# An antibody Fv against the YcgL domain protein GPB2148_3722

The surface this antibody covers joins a patch of β-strands, neighbouring loops rich in charged residues, and a helix near the C-terminus. It belongs to the YcgL domain-containing protein GPB2148_3722 from Pseudomonadota. All structures and binding outcomes here are computed, not measured in a laboratory.

Target sequence: MKHLVEIFRSSRKEEMYLYVEKANGLKDVPEILMKQFGEPESVMTLVLEPTRKLARVSTAEVLEGLERNGFFLQMPPTAAELLRREGSRE

Starting Fv: VH: QITLKESGPTLVKPTQTLTLTCTFSGFSLSTNGVIASWIRQPPGKALEWLASITSRDRKNNNPSLKSRLTVTKDTSKNQVVLTMTNMDPVDTATYYCARSLRNVLGVTGLQIWGQGTLVTVSS VL: DIQMTQSPSSLSTSVGDRVTITCRASQDIKDALAWYQQKPGKAPKLLIYAADELESGVASRFSGSGSGTDFTFTISSLQPEDVATYFCQQSYRYPWTFGQGTKLEIK

Predicted structure:
């Protein structure tokens, strides 16, 4: 139920991340996706279990992606999502 | 390593405009997910967030000071600039710049701070 | 604006004791809560972010917990070098706001 996960940041797209099992690394990630993702930068290693909260994506979806595909791709926020992000009043 | 340094005047007269510059070393302001912030602390008082600017150039100012604050970024100089108009003695404080990152757990805290610069507003 | 209220405002305790400081947000901030240590004449130092994530290089005796509106910061065994003022800060919504601080002393 607990997964040791490594998380990579995309060099091409802001707030685009790849989650993998640390033991497997990026080996199961399709080549075409890696091309779009660009040079991966490892940003953290974390123990992921169903109760662990993530900021933008469901932990359950991440765990399912790891189990099914060997990775989970978190897409950048949409323009609408960025606009809804709370900010200071002008 | 990574350092931030505030620079600008340490003494300002009431009604004058304060301009402070934060220079990043060892880290690029072009980095995805970076948030640069200005915070002040009056002597013996709580910290007050002033403004932030993101890697995508989104800006947020403290609404209690909004008409007085401008934050800008010069990526070529790796600098963030705070301008604060109509200074008053109550604005006397240590001014800090600090950096946070947006990651999968949300916004990190303010991980790296400058040493701070005391700005005194006096006639 | 989201108000951050810390308790207690000051605390005096002995080396080796467990220290607990609380922070309450005036509205739900999920887990967007950080804890800082500040010593006199120095910039604040980040200890914990996202309510319970220990910042790199920070001693393991420091921990945080909570979500929503109620948050707790703990020092499991107080050390002499932990004498400082501690602040919570929310980053859920602008303006980002800080608690008023808790001054920790050793008796």
């Amino acid at each position: 139920m607990k997964h040791l996960v490594e998380i990579f940041r995309s060099s091409r797209k802001e707030e685009m991340y790849l989650y993998v099992e640390k033991a497997n690394g990026l080996k199961d990630v399709p080549e075409i996706l890696m091309k779009q993702f660009g040079e991966p930068e490892s940003v953290m290693t974390l123990v992921l279990e169903p109760t662990r909260k993530l900021a933008r994506v469901s932990t359950a979806e991440v765990l399912e992606g790891l189990e099914r595909n060997g990775f989970f791709l978190q897409m950048p926020p949409t323009a609408a999502e960025l606009l809804r992000r709370e900010g200071s009043r002008e | 390593q990574i350092t931030l340094k505030e620079s600008g005047p340490t003494l300002v007269k009431p009604t004058q405009t304060l301009t402070l510059t934060c220079t990043f070393s060892g880290f690029s302001l072009s980095t995805n997910g970076v948030i640069a912030s200005w915070i002040r602390q009056p002597p013996g008082k709580a910290l007050e967030w002033l403004a932030s600017i993101t890697s995508r150039d989104r800006k947020n100012n403290n609404p209690s000071l909004k008409s007085r604050l401008t934050v800008t970024k010069d990526t070529s100089k790796n600098q963030v600039v705070l301008t604060m108009t109509n200074m008053d003695p109550v604005d006397t404080a240590t001014y800090y710049c600090a950096r946070s990152l947006r990651n999968v757990l949300g916004v990190t805290g303010l991980q790296i701070w400058g040493q701070g610069t005391l700005v005194t507003v006096s006639s | 604006d989201i108000q951050m209220t810390q308790s207690p405002s000051s605390l005096s305790t002995s080396v080796g004791d467990r220290v607990t400081i609380t922070c309450r947000a005036s509205q739900d901030i999920k887990d967007a809560l950080a804890w800082y240590q500040q010593k006199p004449g120095k910039a604040p130092k980040l200890l914990i972010y996202a309510a319970d994530e220990l910042e790199s290089g920070v001693a393991s005796r420091f921990s945080g917990s909570g979500s929503g509106t109620d948050f707790t910061f703990t020092i499991s065994s107080l050390q002499p070098e932990d004498v400082a003022t501690y602040f919570c800060q929310q980053s859920y919504r602008y303006p980002w706001t800080f608690g008023q601080g808790t001054k920790l002393e050793i008796k």

The strands present I7, Y17, Y19 and M44. One loop carries E14 and E15, another runs from R52 to A55, and the helix displays L82, R84, R85 and E86.

Target residues have no prefix, while H: and L: mark the antibody's heavy and light chains, each numbered sequentially. Every mutant is made from, and compared with, the best design so far, called the parent.

## 1. H:T31->I

H:T31 lies in CDR-H1 and has no lasting contact with the target. Isoleucine keeps its branched shape but removes the hydroxyl. Predicted binding is essentially unchanged, and the parent stays.

The isoleucine grazes R9 and the pose shifts. E86 trades its salt bridge with L:R93 for one with H:R58, while L:R93 settles against R89. These exchanges may roughly cancel.

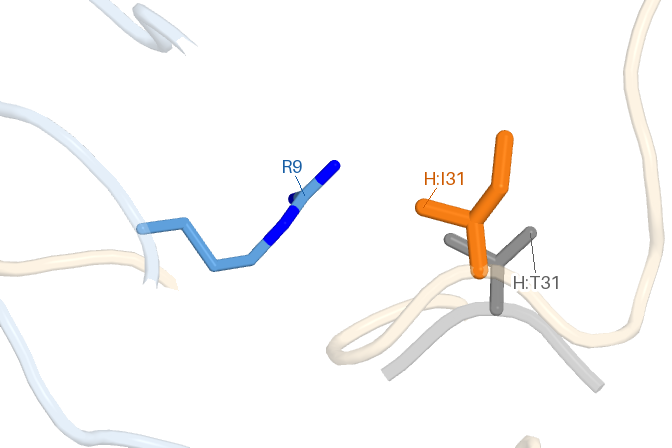
H:T31->I beside target R9, with the old side chain in gray, the new one in orange and the target in blue. Here and below, any dashes link polar atoms that lie close in one sampled model; the text goes by what most predictions agree on, which may be fewer bonds.

## 2. H:R56->S

In CDR-H2, H:R56 lies against E14, forms a salt bridge with it and hydrogen-bonds to its backbone. Shortening it to serine gives a predicted loss, so the change is dropped.

The mutant cannot be placed reliably on the target. Serine alters length, charge and hydrogen bonding at once, so the loss cannot be pinned on the salt bridge.

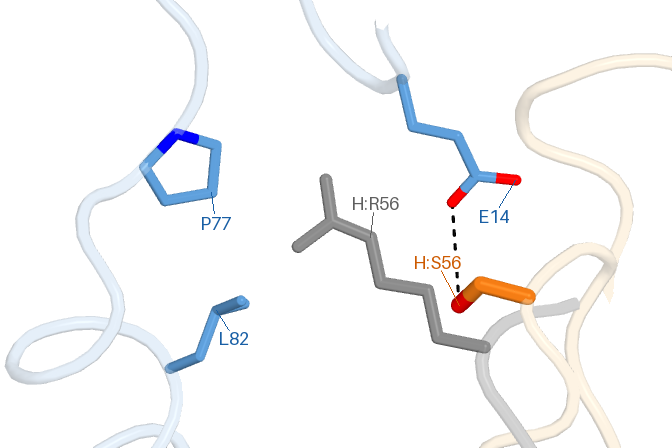
H:R56->S with target E14, P77 and L82.

## 3. H:R102->Q

H:R102 in CDR-H3 rests against both E15 and R85, pairing with the first and bringing like charge near the second. Its backbone hydrogen-bonds to Y17. With neutral glutamine here, the predicted loss is large, and the parent is retained.

No dependable pose emerges. One possibility is that a flexible amide side chain fits poorly against this oppositely charged pair.

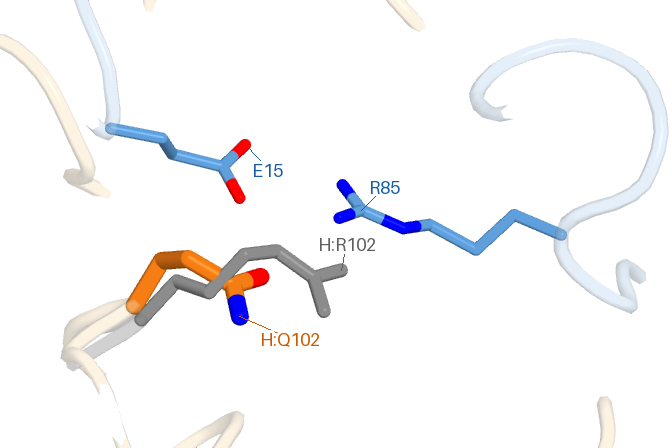
H:R102->Q laid onto the parent's pose, with target E15 and R85.

## 4. H:R102->K

Lysine preserves the positive charge that H:R102 offers E15, but replaces the flat guanidinium group with a compact amine. The result is a predicted loss, and lysine is not kept.

The binding geometry is uncertain. Positive charge alone appears insufficient, which suggests that the shape of the group beside E15 and R85 matters.

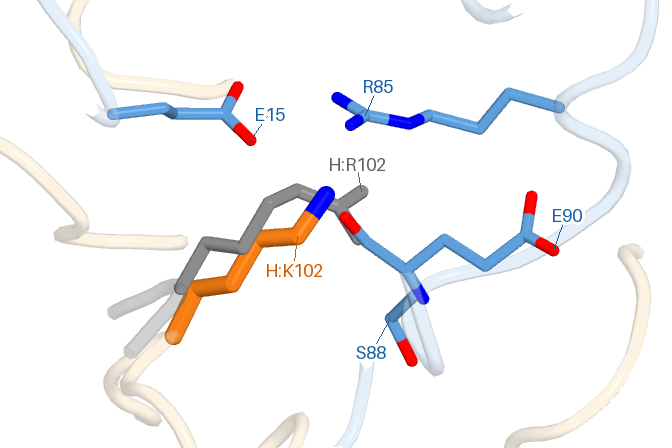
H:R102->K with target E15, R85, S88 and E90.

## 5. L:Y49->V

The framework residue L:Y49 makes only glancing contact with M44. Exchanging its ring for the smaller valine brings a predicted loss, so tyrosine stays.

The mutant has no well-defined pose, and so faint a contact hardly explains the result. Tyrosine at this position often supports CDR-H3 in antibodies, and it may do so here.

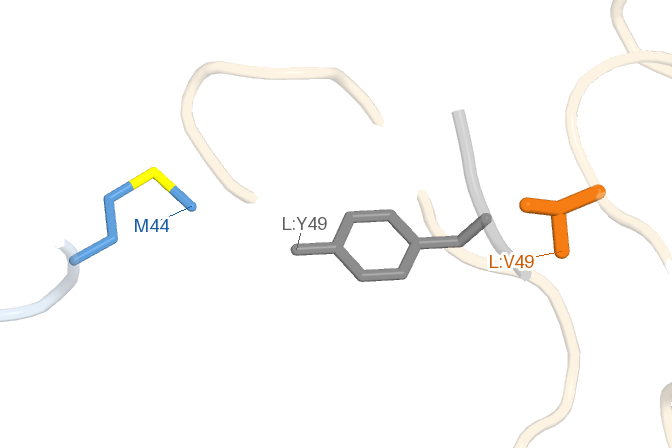
L:Y49->V beside target M44.

## 6. H:G106->W

H:G106 in CDR-H3 just brushes A55. Tryptophan puts the largest side chain where there was none. A large predicted loss follows, and glycine is retained.

The complex is not modelled with confidence. The indole probably crowds the target loop around A55, or CDR-H3 may need a backbone shape that glycine adopts easily. Either could disturb the nearby main-chain hydrogen bond between H:V104 and A55.

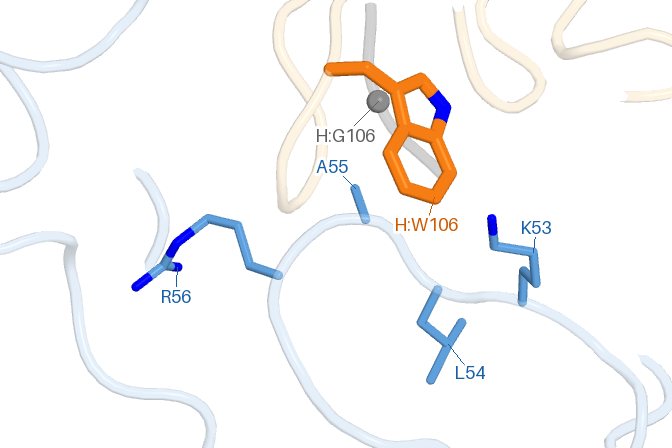
H:G106->W laid onto the parent's pose, with target K53, L54, A55 and R56.

## 7. H:R102->D

Aspartate reverses the charge of H:R102, the salt-bridge partner of E15 and close neighbour of R85. This mutant shows a predicted loss and is set aside.

Its contacts cannot be assigned reliably. A short carboxylate might attract R85, but it could also repel E15 and offers little surface for packing. Since reversal costs less than neutral glutamine does, charge alone does not order the variants here.

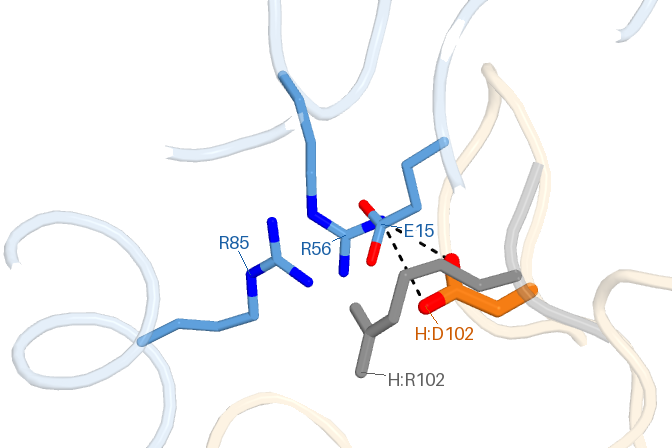
H:R102->D with target E15, R56 and R85.

## 8. H:R56->D

This change puts an acid in place of H:R56, which engages both the side chain and the backbone of E14. It yields a predicted gain, and the mutant becomes the parent.

H:D56 only skims E14, the pose shifts, and L:R93 loses its packing and salt bridge with E86. These contacts do not explain the gain. Because serine fares worse than arginine, simply removing bulk is not enough; aspartate may favor a different loop shape or seating of the antibody.

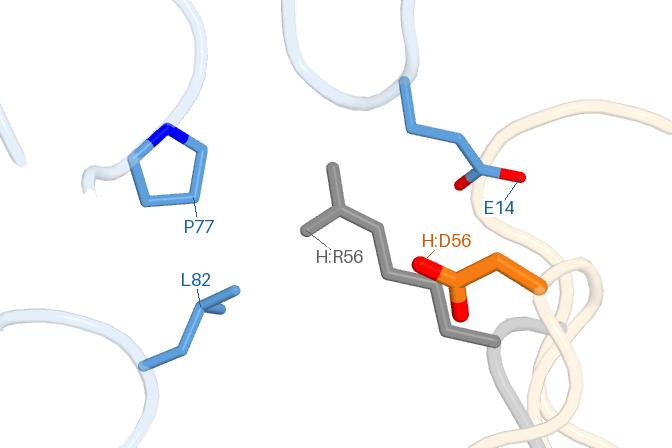
H:R56->D with target E14, P77 and L82.

## 9. H:R102->H

In the parent carrying H:D56, H:R102 still pairs with E15 and sits close to the positive R85. Histidine substitutes a flat, mostly neutral ring. The outcome is a predicted gain, and the change is carried forward.

H:H102 keeps the packing against E15 and R85 and the backbone hydrogen bond to Y17. It gives up the salt bridge but hydrogen-bonds to R85, while H:N32 reaches the backbone of K13. The ring plausibly preserves a fit that glutamine, lysine and aspartate lack, without repelling R85. Those three were tested alongside H:R56, however, so the comparison is imperfect.

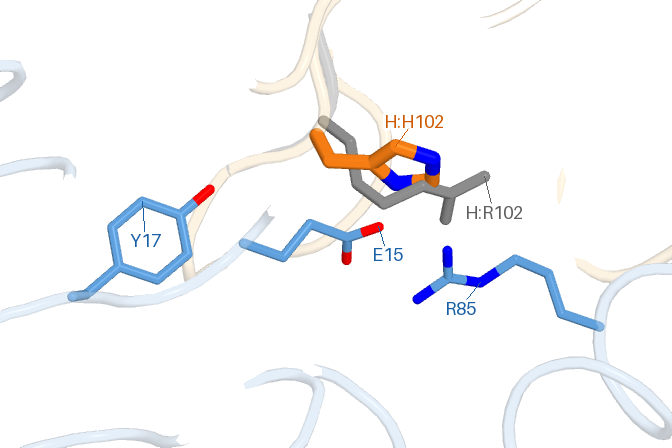
H:R102->H with target E15, Y17 and R85.

## 10. H:R58->I

H:R58 in CDR-H2 leans on L82 of the helix and forms a salt bridge with E86, near the like charge of R85. Changing it to isoleucine produces a large predicted loss, and the parent stands.

No trustworthy pose is found. Isoleucine could suit L82 chemically, but it is short, branched and unable to pair with E86, so the hold on the helix probably suffers.

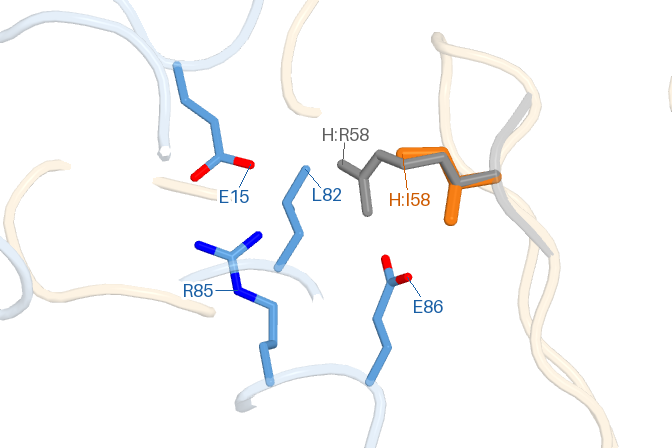
H:R58->I laid onto the parent's pose, with target E15, L82, R85 and E86.

## 11. L:D31->S

L:D31 in CDR-L1 has marginal contact with K53. Serine removes its charge while remaining small and polar. The predicted gain is large, and this mutant takes over as parent.

L:S31 has no persistent target contact. Elsewhere, H:V104 now meets L54, and L:Y92 lies against R84 and hydrogen-bonds to it through its own backbone. H:R58 is no longer close to R85, and H:N32 loses its bond to K13. The benefit seems indirect, perhaps reflecting better seating of CDR-H3 and CDR-L3.

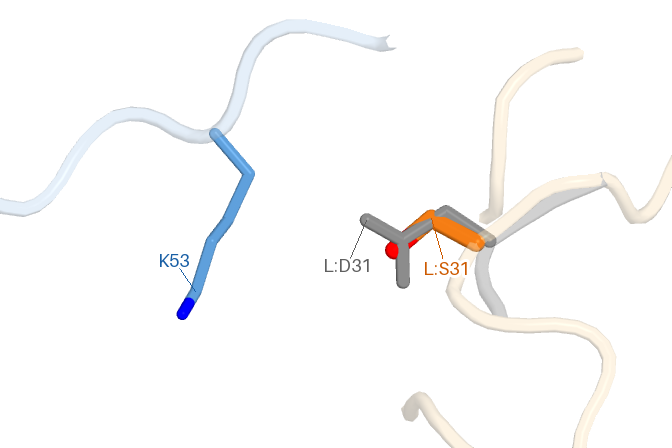
L:D31->S beside target K53.

## 12. H:R58->K

H:R58 still touches L82 and pairs with E86, now with R89 nearby. Lysine conserves its charge. The change gives a predicted loss, so arginine remains.

H:K58 makes no stable contact, and the packing of H:N60 against E86 and of H:L105 against M44 disappears. Taken with the isoleucine mutant, this suggests that the helix calls for arginine's reach and broad hydrogen-bonding head as well as its charge.

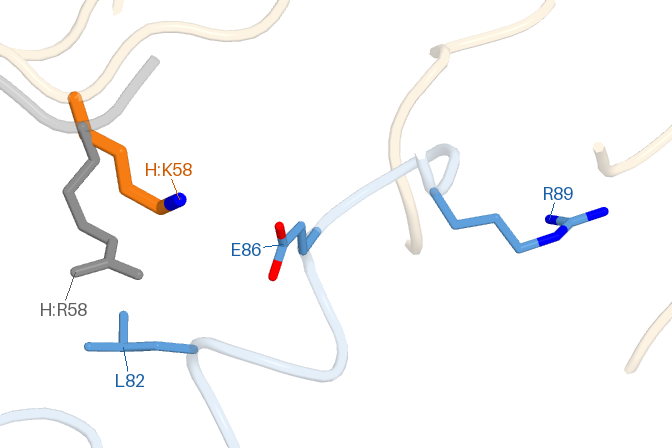
H:R58->K with target L82, E86 and R89.

## 13. H:N60->R

H:N60 in CDR-H2 rests against E86, and arginine brings a positive charge to that acid. A predicted loss results, and the parent is unchanged.

H:R60 keeps the packing and forms a salt bridge with E86, but H:R58 loses its own. The arginines likely compete for the same carboxylate, so the new pair merely displaces an existing one.

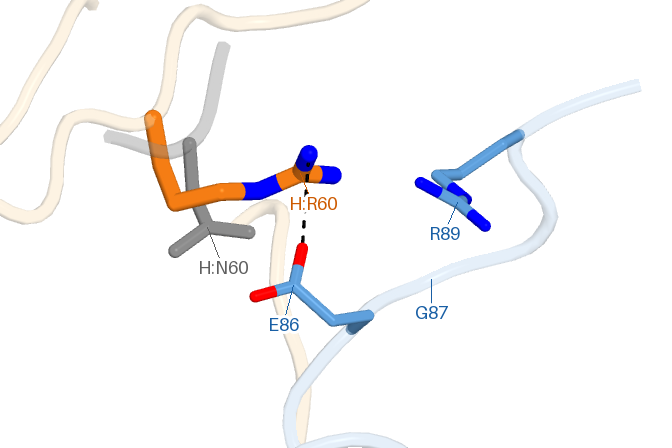
H:N60->R with target E86, G87 and R89.

## 14. H:V104->S

H:V104 in CDR-H3 nestles among I7, Y17, Y19 and L54, and shares a main-chain hydrogen bond with A55. Replacing it with serine causes a large predicted loss, and valine is kept.

The mutant's position on the target is unresolved. A small hydroxyl side chain presumably leaves this hydrophobic patch underfilled and is costly to bury there.

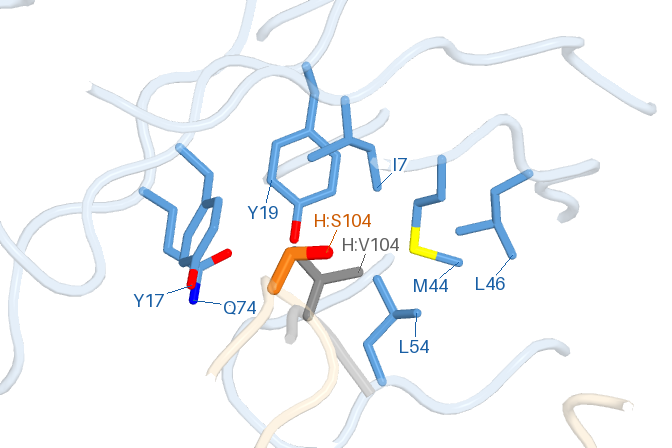
H:V104->S with target I7, Y17, Y19, M44, L46, L54 and Q74.

## 15. L:Y94->V

L:Y94 in CDR-L3 lies against E86, its backbone hydrogen-bonded to that of R85. Valine in its place leads to a predicted loss and is not adopted.

Both local interactions survive, but H:H102 stops packing against R85 and H:L105 leaves M44. H:R58 gains a salt bridge with E15 while approaching the like-charged R85, and L:S67 hydrogen-bonds to K53. The ring may help hold the wider interface in register, with the new polar contacts failing to repay the lost packing.

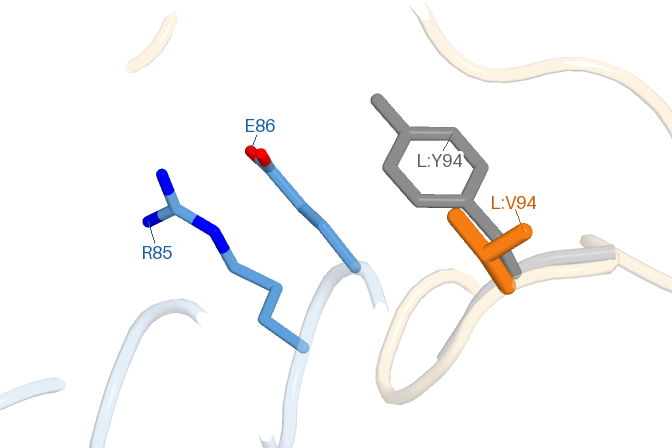
L:Y94->V with target R85 and E86.

## The resulting design

The best design is mutant 11, which carries H:R56->D + H:R102->H + L:D31->S. It shows a large predicted gain over the starting Fv, and its interface is modelled with confidence.

Final Fv: VH: QITLKESGPTLVKPTQTLTLTCTFSGFSLSTNGVIASWIRQPPGKALEWLASITSDDRKNNNPSLKSRLTVTKDTSKNQVVLTMTNMDPVDTATYYCARSLHNVLGVTGLQIWGQGTLVTVSS VL: DIQMTQSPSSLSTSVGDRVTITCRASQDIKSALAWYQQKPGKAPKLLIYAADELESGVASRFSGSGSGTDFTFTISSLQPEDVATYFCQQSYRYPWTFGQGTKLEIK

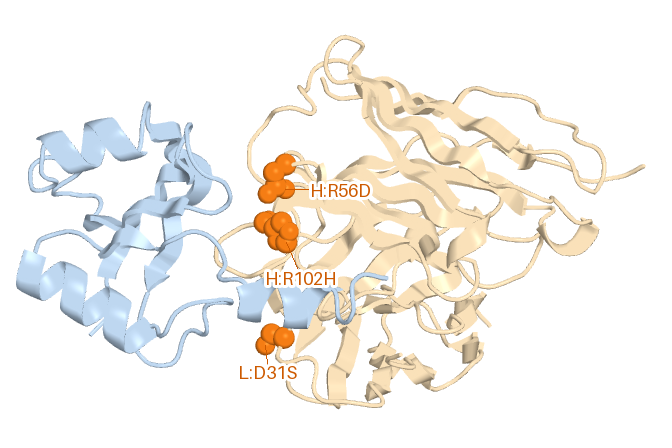
The whole final complex, with the target in pale blue, the binder in pale orange and the side chains that differ from the start as orange spheres.

## What this target wants from a binder

On the strands, the predictions favor a hydrophobic CDR-H3, with valine at H:104 among I7, Y17, Y19 and L54, and H:L105 against M44. Glycine at H:106 and tyrosine at L:49 are preferred to the replacements tried, despite little direct contact.

Along the helix, they favor arginine at H:58, spanning L82 and E86, with neutral asparagine at H:60. CDR-L3 adds hydrogen bonds to R84 and R85, and does better with tyrosine than valine at L:94.

Beside E15 and R85, histidine is the favored residue at H:102. E14 is held by hydrogen bonds from H:G33 and H:S55, positions not varied here. Aspartate at H:56 and serine at L:31 both improve predicted binding, apparently indirectly.

The predictions argue against a small polar residue at H:104, bulk at H:106, a shorter side chain at H:58 and a rival arginine at H:60. They also caution against choosing residues by charge pairing alone, since on this surface predicted binding can improve when a salt bridge is lost and weaken when a new one forms.